Target, ribonuclease HII from Methanospirillum hungatei JF-1: MICGVDEAGKGSVLGPMVVAAVGCTDMDDLIALGVADSKKLSSKSREKISADIKAQFPFSIVIRTAHDIDELRRTMTMNEIVARSHAEALIPLNCTCAYVDACDVSEERYEETVSSFSPPDCTIVARHKADSLFPPVSAASIIAKVERDRIIEELSKEYGDIGSGYPSDPVTITYLTKYIRHHNQPPVIARSSWETVKNLLHQKNQSSLLDF

Starting design, a 93-residue minibinder: MKFVLKKETAEELFKFLEKLPPELAEFILINVYSQLSSIKQAVEESQKLPIGEPVTPAGPNSPVRLIGKIDEDGDYTVDIEVYVNGKLLKKIN

The two are predicted to dock like this:
């Protein structure tokens, strides 16, 4: 069985990272579901395709909350956390070959890292832009995105409008800035180990842009 | 490889922000700083970041897009695009 692995929310400041893995015997079966153009899909179309993948193919989901990520970052880099989560998602699928999206600048180093946490009988192939190259990775990307969006929606019901959770989202940054200003601490759904959060707690001025 | 915001880029951004209402300028600056913080961390940790595309996902209402590139020294840097009401208002290279 051939597998693909991808994640959603790696770079977000609020909410979880979601890792998904999808197995197939023939990649053409996934192409027939229309996974190849994931970036062009409407939210409704993506949800439908995610449901079709889950109904027809073996899959796995690993969720890392903001708290989980903060705890792991005490001893690991983000590349290591993602690599371990990619490997963990593969365990239930018993793949002989798995394609993963390379989160490290070095494809070879990422491949070695994922391999070190993966079953020895599973060959790992790490590539940049793997979600554009390999249908099972495209399928995993869709599942991870849909699941993360669902979790963000549920968090929004509890915490108010938090946006997408990314630092590029003005709704997310507005929520985070207002929360920190009012409480002098980040919300529990924030990745407190992120520099974005640390900088907001310390109220950087304009001269701080020269520090980059 | 390290992350560097070019002095010229920062100076051009501040010059542009001085022309805007203070509340809007502050909003844009907070969003730039938040994204730069994330990018610097990712580069320092050897994470793969986009080249020639927005570094982080950008929705239609995002006031700022940071476009990744590699400079002549081999360091990661960004161009800055400022949007107001979904319309590109300024490019800063």

The binder's second helix lies against the target around Ser168 to Ile173 and Glu195 to Asn199, and ends in a salt bridge from binder Glu45 to target Arg73. The following loop pairs its backbone with target Cys103 and Val105. A later loop meets target Tyr166, Ser168 and Pro170, while several hydrophobic side chains gather around Leu209 and Phe212 in the target's tail.

All structures and binding outcomes here are computed predictions, not measurements. Each mutant is built on the current lead, initially the starting design, and substitutions always refer to the binder.

p.Ser46Gly+p.Lys48Glu versus the current lead: predicted binding is equivalent. Both positions keep their backbone hydrogen bonds, 46 to target Asn79 and Val105, and 48 to target Cys103. Such bonds need no particular side chain, which may explain why even a charge reversal is tolerated. Neither substitution is kept.

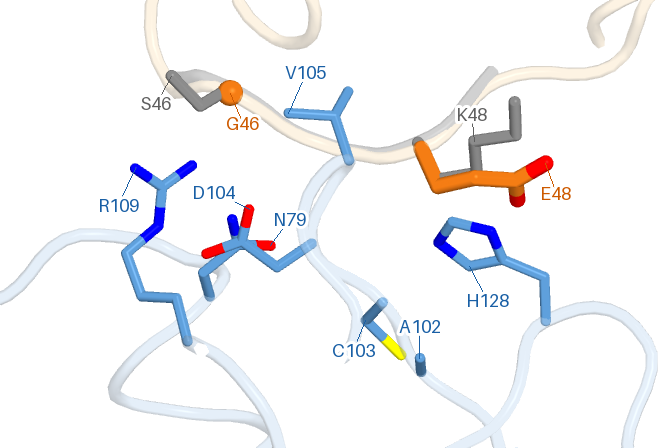
p.Ser46Gly+p.Lys48Glu near target Asn79, Cys103, Val105 and His128, with old side chains gray, new ones orange and target residues blue. In every panel, a dashed line is a polar contact in that particular model; the text follows the consensus of the predictions, so the two can differ.

The binder carrying p.Ser37Asp+p.Lys48Ile is predicted to underperform the current lead and is set aside. Asp37 keeps the hydrogen bond to target Asn199 but puts a negative charge beside target Glu195. Ile48 packs against target Cys103 without the former backbone bond. Either change could be responsible.

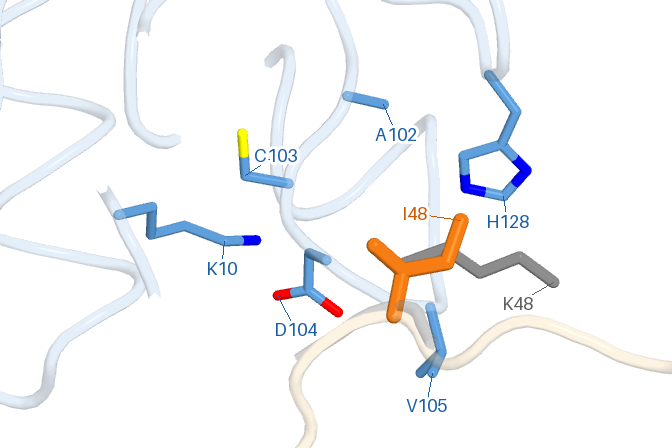
p.Lys48Ile beside target Cys103, Val105 and His128.

For the p.Ser38Tyr mutant, the modelled interface binds far better. Serine only grazes target Gly11, Pro167 and Thr196, whereas tyrosine reaches from the second helix to rest against target Gly11, Pro167 and Trp194. The ring probably fills vacant space, and proline and tryptophan are good partners for an aromatic face. This mutant becomes the current lead.

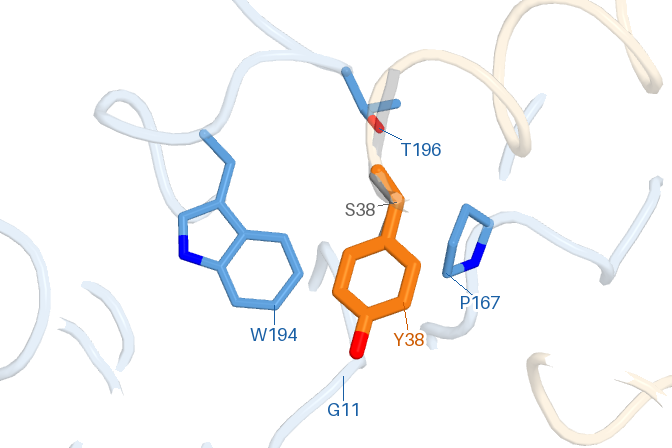
p.Ser38Tyr among target Gly11, Pro167, Trp194 and Thr196.

Following p.Tyr38Leu+p.Lys40Tyr+p.Ala58His, predicted affinity falls far below that of the current lead, which stays. The binder cannot be placed reliably, so its new contacts are unknown. Losing the Tyr38 ring is a plausible cause, though the added bulk at 40 and 58, formerly near target Phe212 and Ser168, may contribute.

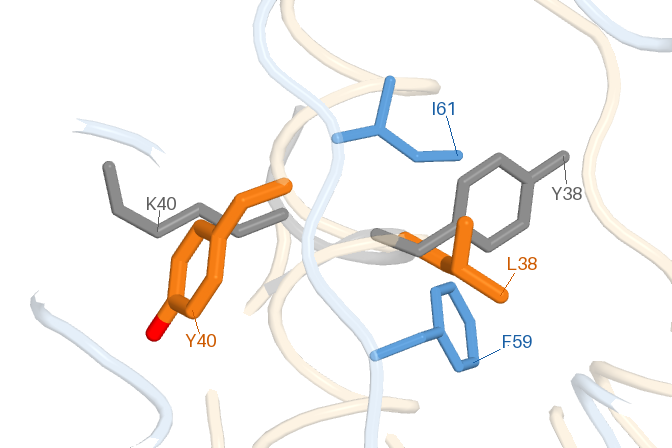
p.Tyr38Leu+p.Lys40Tyr near target Phe59 and Ile61, with the old binder laid onto the new pose.

p.Tyr33Leu+p.Gln41Leu+p.Gln47Glu appears to impair modelled binding severely and is dropped. Leu33 retains target Leu209 and picks up Leu200, but gives up Asn199, Gln203 and Phe212. Leu41 cannot reproduce glutamine's hydrogen bond to the backbone of target Glu195, and binder Ser34 and Ser37 lose their bonds nearby. A new salt bridge from Glu47 to target Lys10 seemingly cannot offset this loosening of the helix.

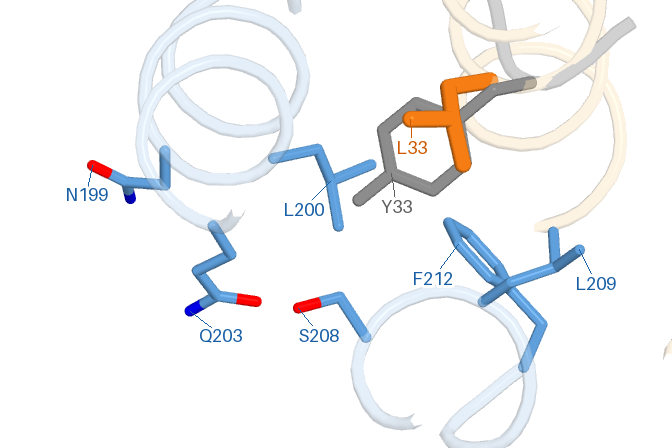
p.Tyr33Leu among target Asn199, Leu200, Leu209 and Phe212.

p.Leu29Glu+p.Gln35Tyr versus the current lead: predicted binding is much weaker, and the lead stands. Glu29 sets a charge against hydrophobic target Leu209, and Tyr35 stays on target Ser168 but leaves Pro167. Either the mismatched charge or an oversized ring could explain the loss.

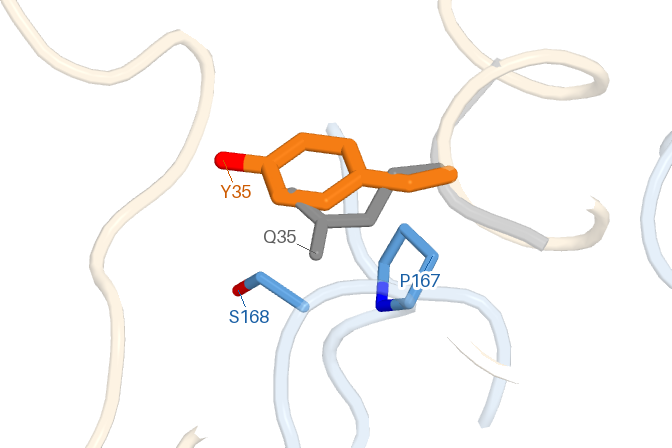
p.Gln35Tyr beside target Pro167 and Ser168.

With p.Gln41Ile+p.Ser46Gly, the binder is expected to underperform the current lead, so neither is kept. Gly46 preserves its backbone bonds, but Ile41 loses the bond to target Glu195 and only brushes target Arg73 and Ser193. Since glycine at 46 is tolerated in the first mutant, the missing amide at 41 is the likelier cause.

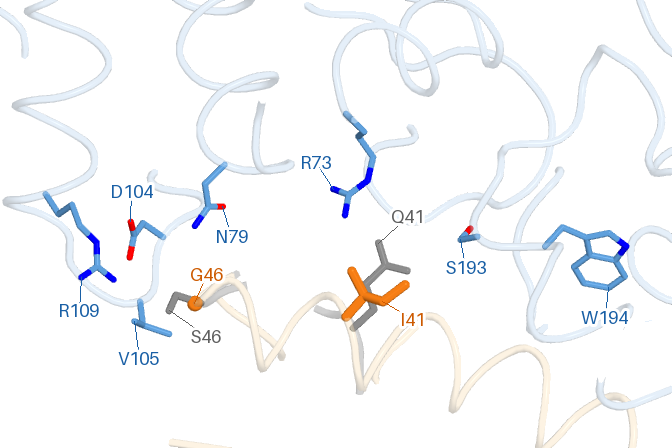
p.Gln41Ile+p.Ser46Gly near target Arg73, Asn79, Val105 and Ser193.

For the p.Ser34Asn+p.Ser46Gln+p.Ser62Val mutant, the modelled interface binds worse, leaving the lead unchanged. Gln46 adds a hydrogen bond to target Arg109, but Asn34 loses its backbone bond to target Thr196, and Val62 lacks the hydroxyl that bonds to the backbone of target Ser168. The two losses may outweigh the gain.

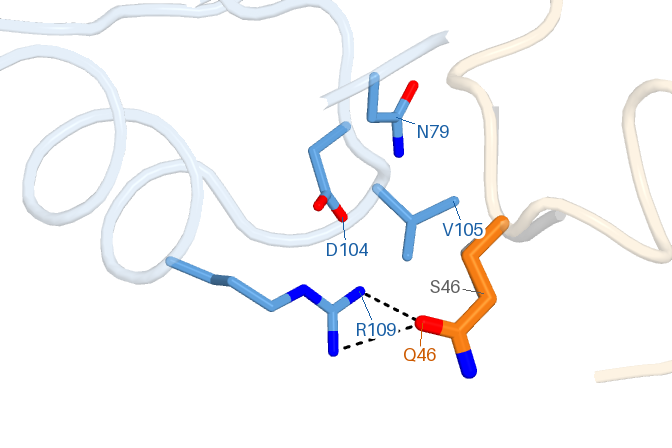
p.Ser46Gln beside target Asn79, Val105 and Arg109.

Following p.Gln35Asn+p.Asn61Leu, predicted affinity decreases sharply relative to the current lead, and the pair is discarded. In the lead, Gln35 lies against target Pro167 and Ser168, and Asn61 skims target Pro170. The mutant has no dependable placement, so contacts cannot explain the result. This is another large loss involving Gln35, though neither mutant isolates it.

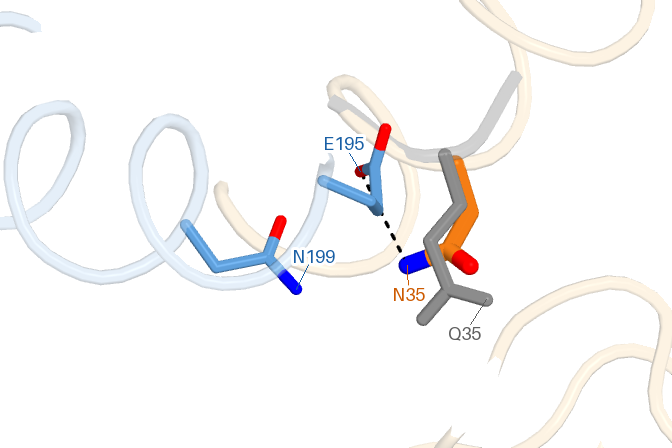
p.Gln35Asn near target Glu195 and Asn199, with the old binder laid onto the new pose.

p.Ser34Ala+p.Ser46Glu appears to improve computed binding, and both join Tyr38 in the current lead. Ala34 keeps the contact with target Ile173 and the backbone bond to target Thr196. Alanine favors helices and should suit that nonpolar neighbor. Glu46 retains its backbone bonds and adds a salt bridge to target Arg109. The gain cannot be assigned to either alone.

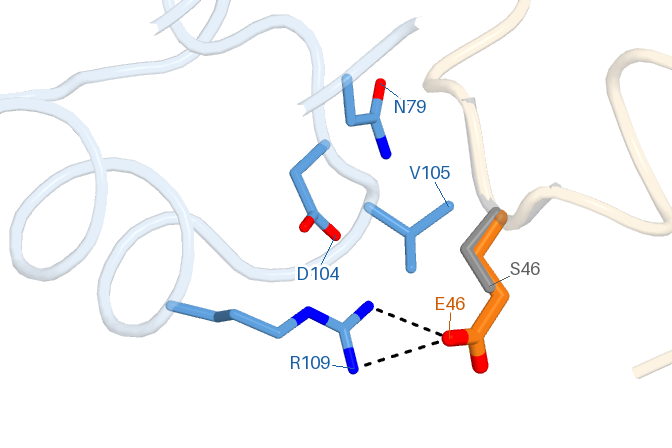
p.Ser46Glu beside target Asn79, Val105 and Arg109.

p.Phe27Tyr versus the current lead: equivalent in predicted binding. Either ring rests on target Pro170, and the added hydroxyl finds no hydrogen-bond partner on the target. Phe27 stays.

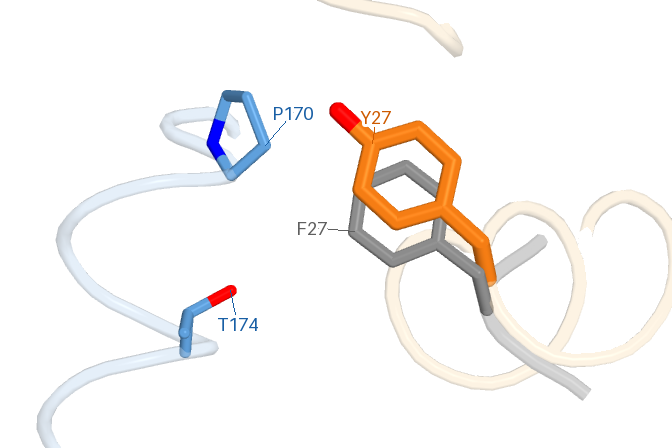
p.Phe27Tyr near target Pro170 and Thr174.

The binder carrying p.Lys40Tyr+p.Glu46Lys is predicted to match the current lead and is not adopted. Tyr40 loses touch with target Phe212. Lys46 gives up the salt bridge to target Arg109 but keeps its backbone bonds, suggesting that the bridge is dispensable, although new contacts elsewhere could mask a cost.

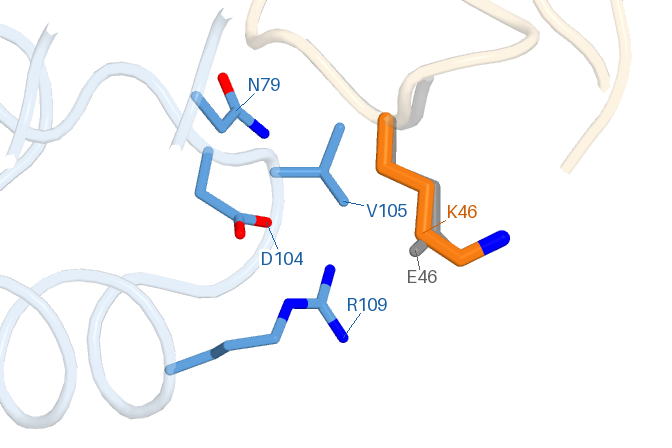
p.Glu46Lys beside target Asn79, Asp104, Val105 and Arg109.

For the p.Phe14Lys+p.Lys48Glu+p.Lys90Ala mutant, the modelled interface binds about as well, and the lead is retained. Lys14, in the first helix, drops the packing against target Leu209, which seems to matter little. Glu48 holds the backbone bond to target Cys103, and position 90 has no lasting target contact in either form.

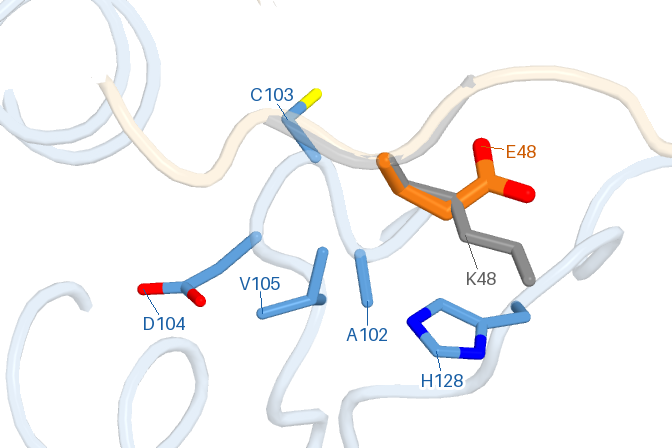
p.Lys48Glu beside target Cys103 and His128.

Following p.Ala34Ser+p.Ser37Asn+p.Glu46Gly, predicted affinity decreases, so the current lead holds. Ser34 gains a hydrogen bond to the backbone of target Pro167, Asn37 still bonds to target Asn199, and Gly46 forfeits the bridge to target Arg109. Binder Tyr38 and Glu45 also lose backbone bonds to the target. Undoing Ala34 or enlarging residue 37 may seat the helix less well.

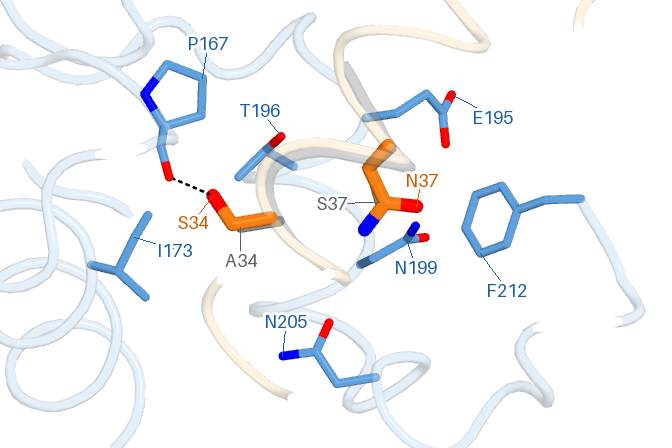
p.Ala34Ser+p.Ser37Asn among target Pro167, Ile173, Thr196 and Asn199.

p.Tyr33Gln appears to have little effect on computed binding and is not kept. Ring packing against target Asn199 and Phe212 gives way to a hydrogen bond with target Gln203, apparently an even trade.

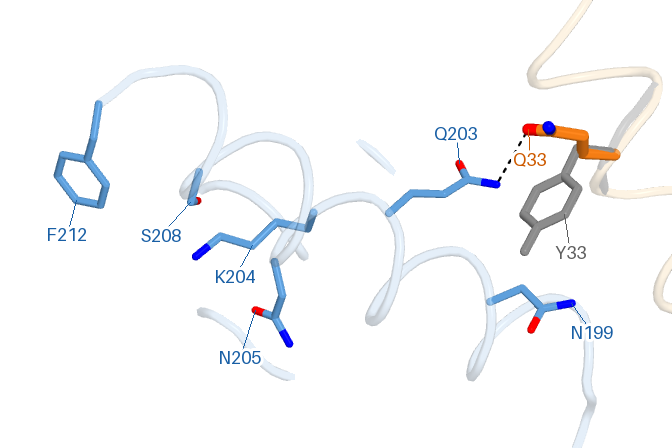
p.Tyr33Gln near target Asn199, Gln203 and Phe212.

p.Leu5Val+p.Tyr33Asn+p.Lys48Ile versus the current lead: predicted binding is comparable, and nothing carries forward. Val5 meets target Phe212, and Asn33 exchanges the ring's packing for a hydrogen bond to target Ser208. Ile48 keeps the backbone bond to target Cys103 this time, so isoleucine by itself probably does not explain the earlier loss alongside Asp37.

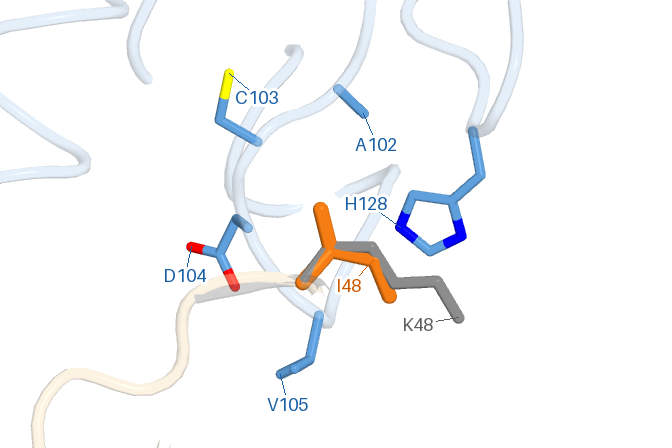
p.Lys48Ile with target Cys103, Val105 and His128.

With p.Gln47Glu+p.Lys48Glu, the binder is expected to match the current lead, which remains. Glu47 still lies against target Met78 and adds a salt bridge to target Lys10, while Glu48 preserves the contacts with target Cys103 and His128. The bridge may only repay the cost of drawing its charges out of water.

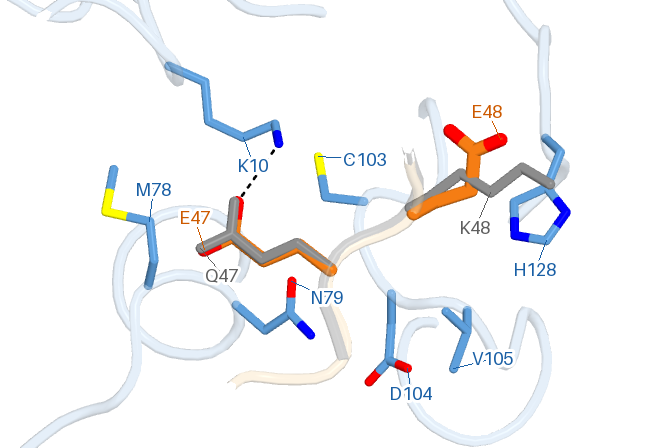
p.Gln47Glu+p.Lys48Glu near target Lys10, Met78, Cys103 and His128.

For the p.Phe14Tyr+p.Gln47Gly mutant, the modelled interface binds much the same, and the pair is left out. Tyr14 stays against target Leu209 and adds a hydrogen bond to its backbone, while Gly47 abandons target Met78. Either both effects are small or they cancel.

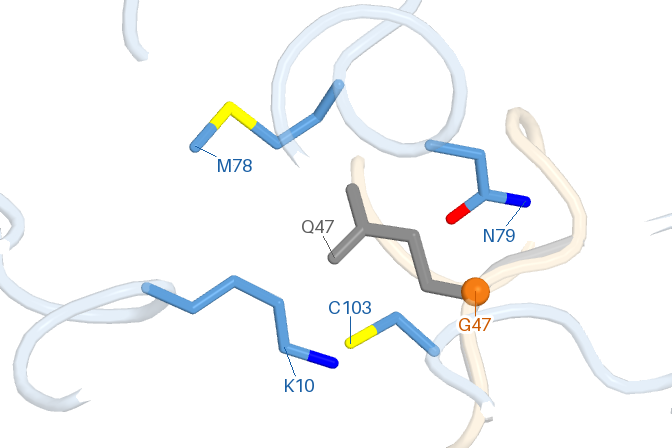
p.Gln47Gly near target Lys10, Met78, Asn79 and Cys103.

Following p.Leu5Val+p.Thr56Gly+p.Gly59Ile, predicted affinity increases over the current lead, and all three are kept. Ile59 packs against target Asp169, where glycine makes no lasting contact. Gly56 and binder Pro57 lose their hydrogen bonds to target Ser168, and position 5 goes from grazing the target's tail to no stable contact. The later loop may benefit from trading polar bonds for packing, and binder Ile30 also gains target Ile173 and Leu200, but no single substitution can be credited.

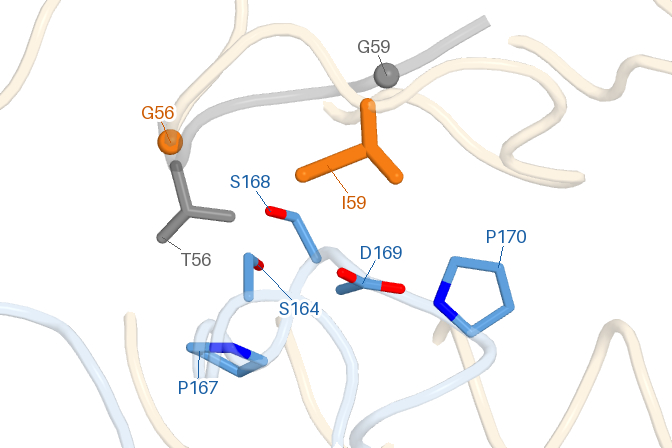
p.Thr56Gly+p.Gly59Ile beside target Pro167, Ser168, Asp169 and Pro170.

The best design overall is p.Leu5Val+p.Ser34Ala+p.Ser38Tyr+p.Ser46Glu+p.Thr56Gly+p.Gly59Ile, which has a confidently modelled interface and is predicted to bind far better than the start: MKFVVKKETAEELFKFLEKLPPELAEFILINVYAQLSYIKQAVEEEQKLPIGEPVGPAIPNSPVRLIGKIDEDGDYTVDIEVYVNGKLLKKIN

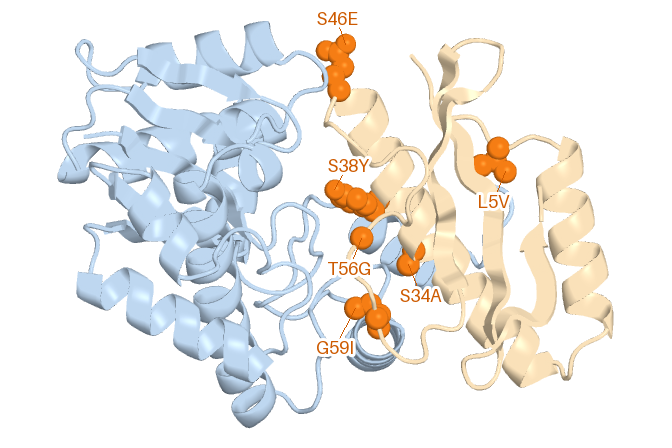
The whole final complex, with the target pale blue, the binder pale orange and side chains that differ from the start as orange spheres.

Against this target, the predictions favor an interface carried by the binder's second helix. The clearest preference is tyrosine at 38, facing target Gly11 and Pro167. Combined substitutions point more tentatively to small residues at 34 and 37, glutamine at 41 for the backbone of target Glu195, and retaining Leu29 and Gln35. Binder Glu45 pairs with target Arg73 but is never varied.

In the binder's loops, positions 46 and 48 bond through their backbones and accept varied side chains, while isoleucine at 59 is favored in company with Gly56 and Val5. Position 33 tolerates tyrosine or an amide. The predictions argue against aliphatic residues at 41, larger polar residues at 34 or 37 and removing the ring at 38, and they do not reliably reward an extra salt bridge.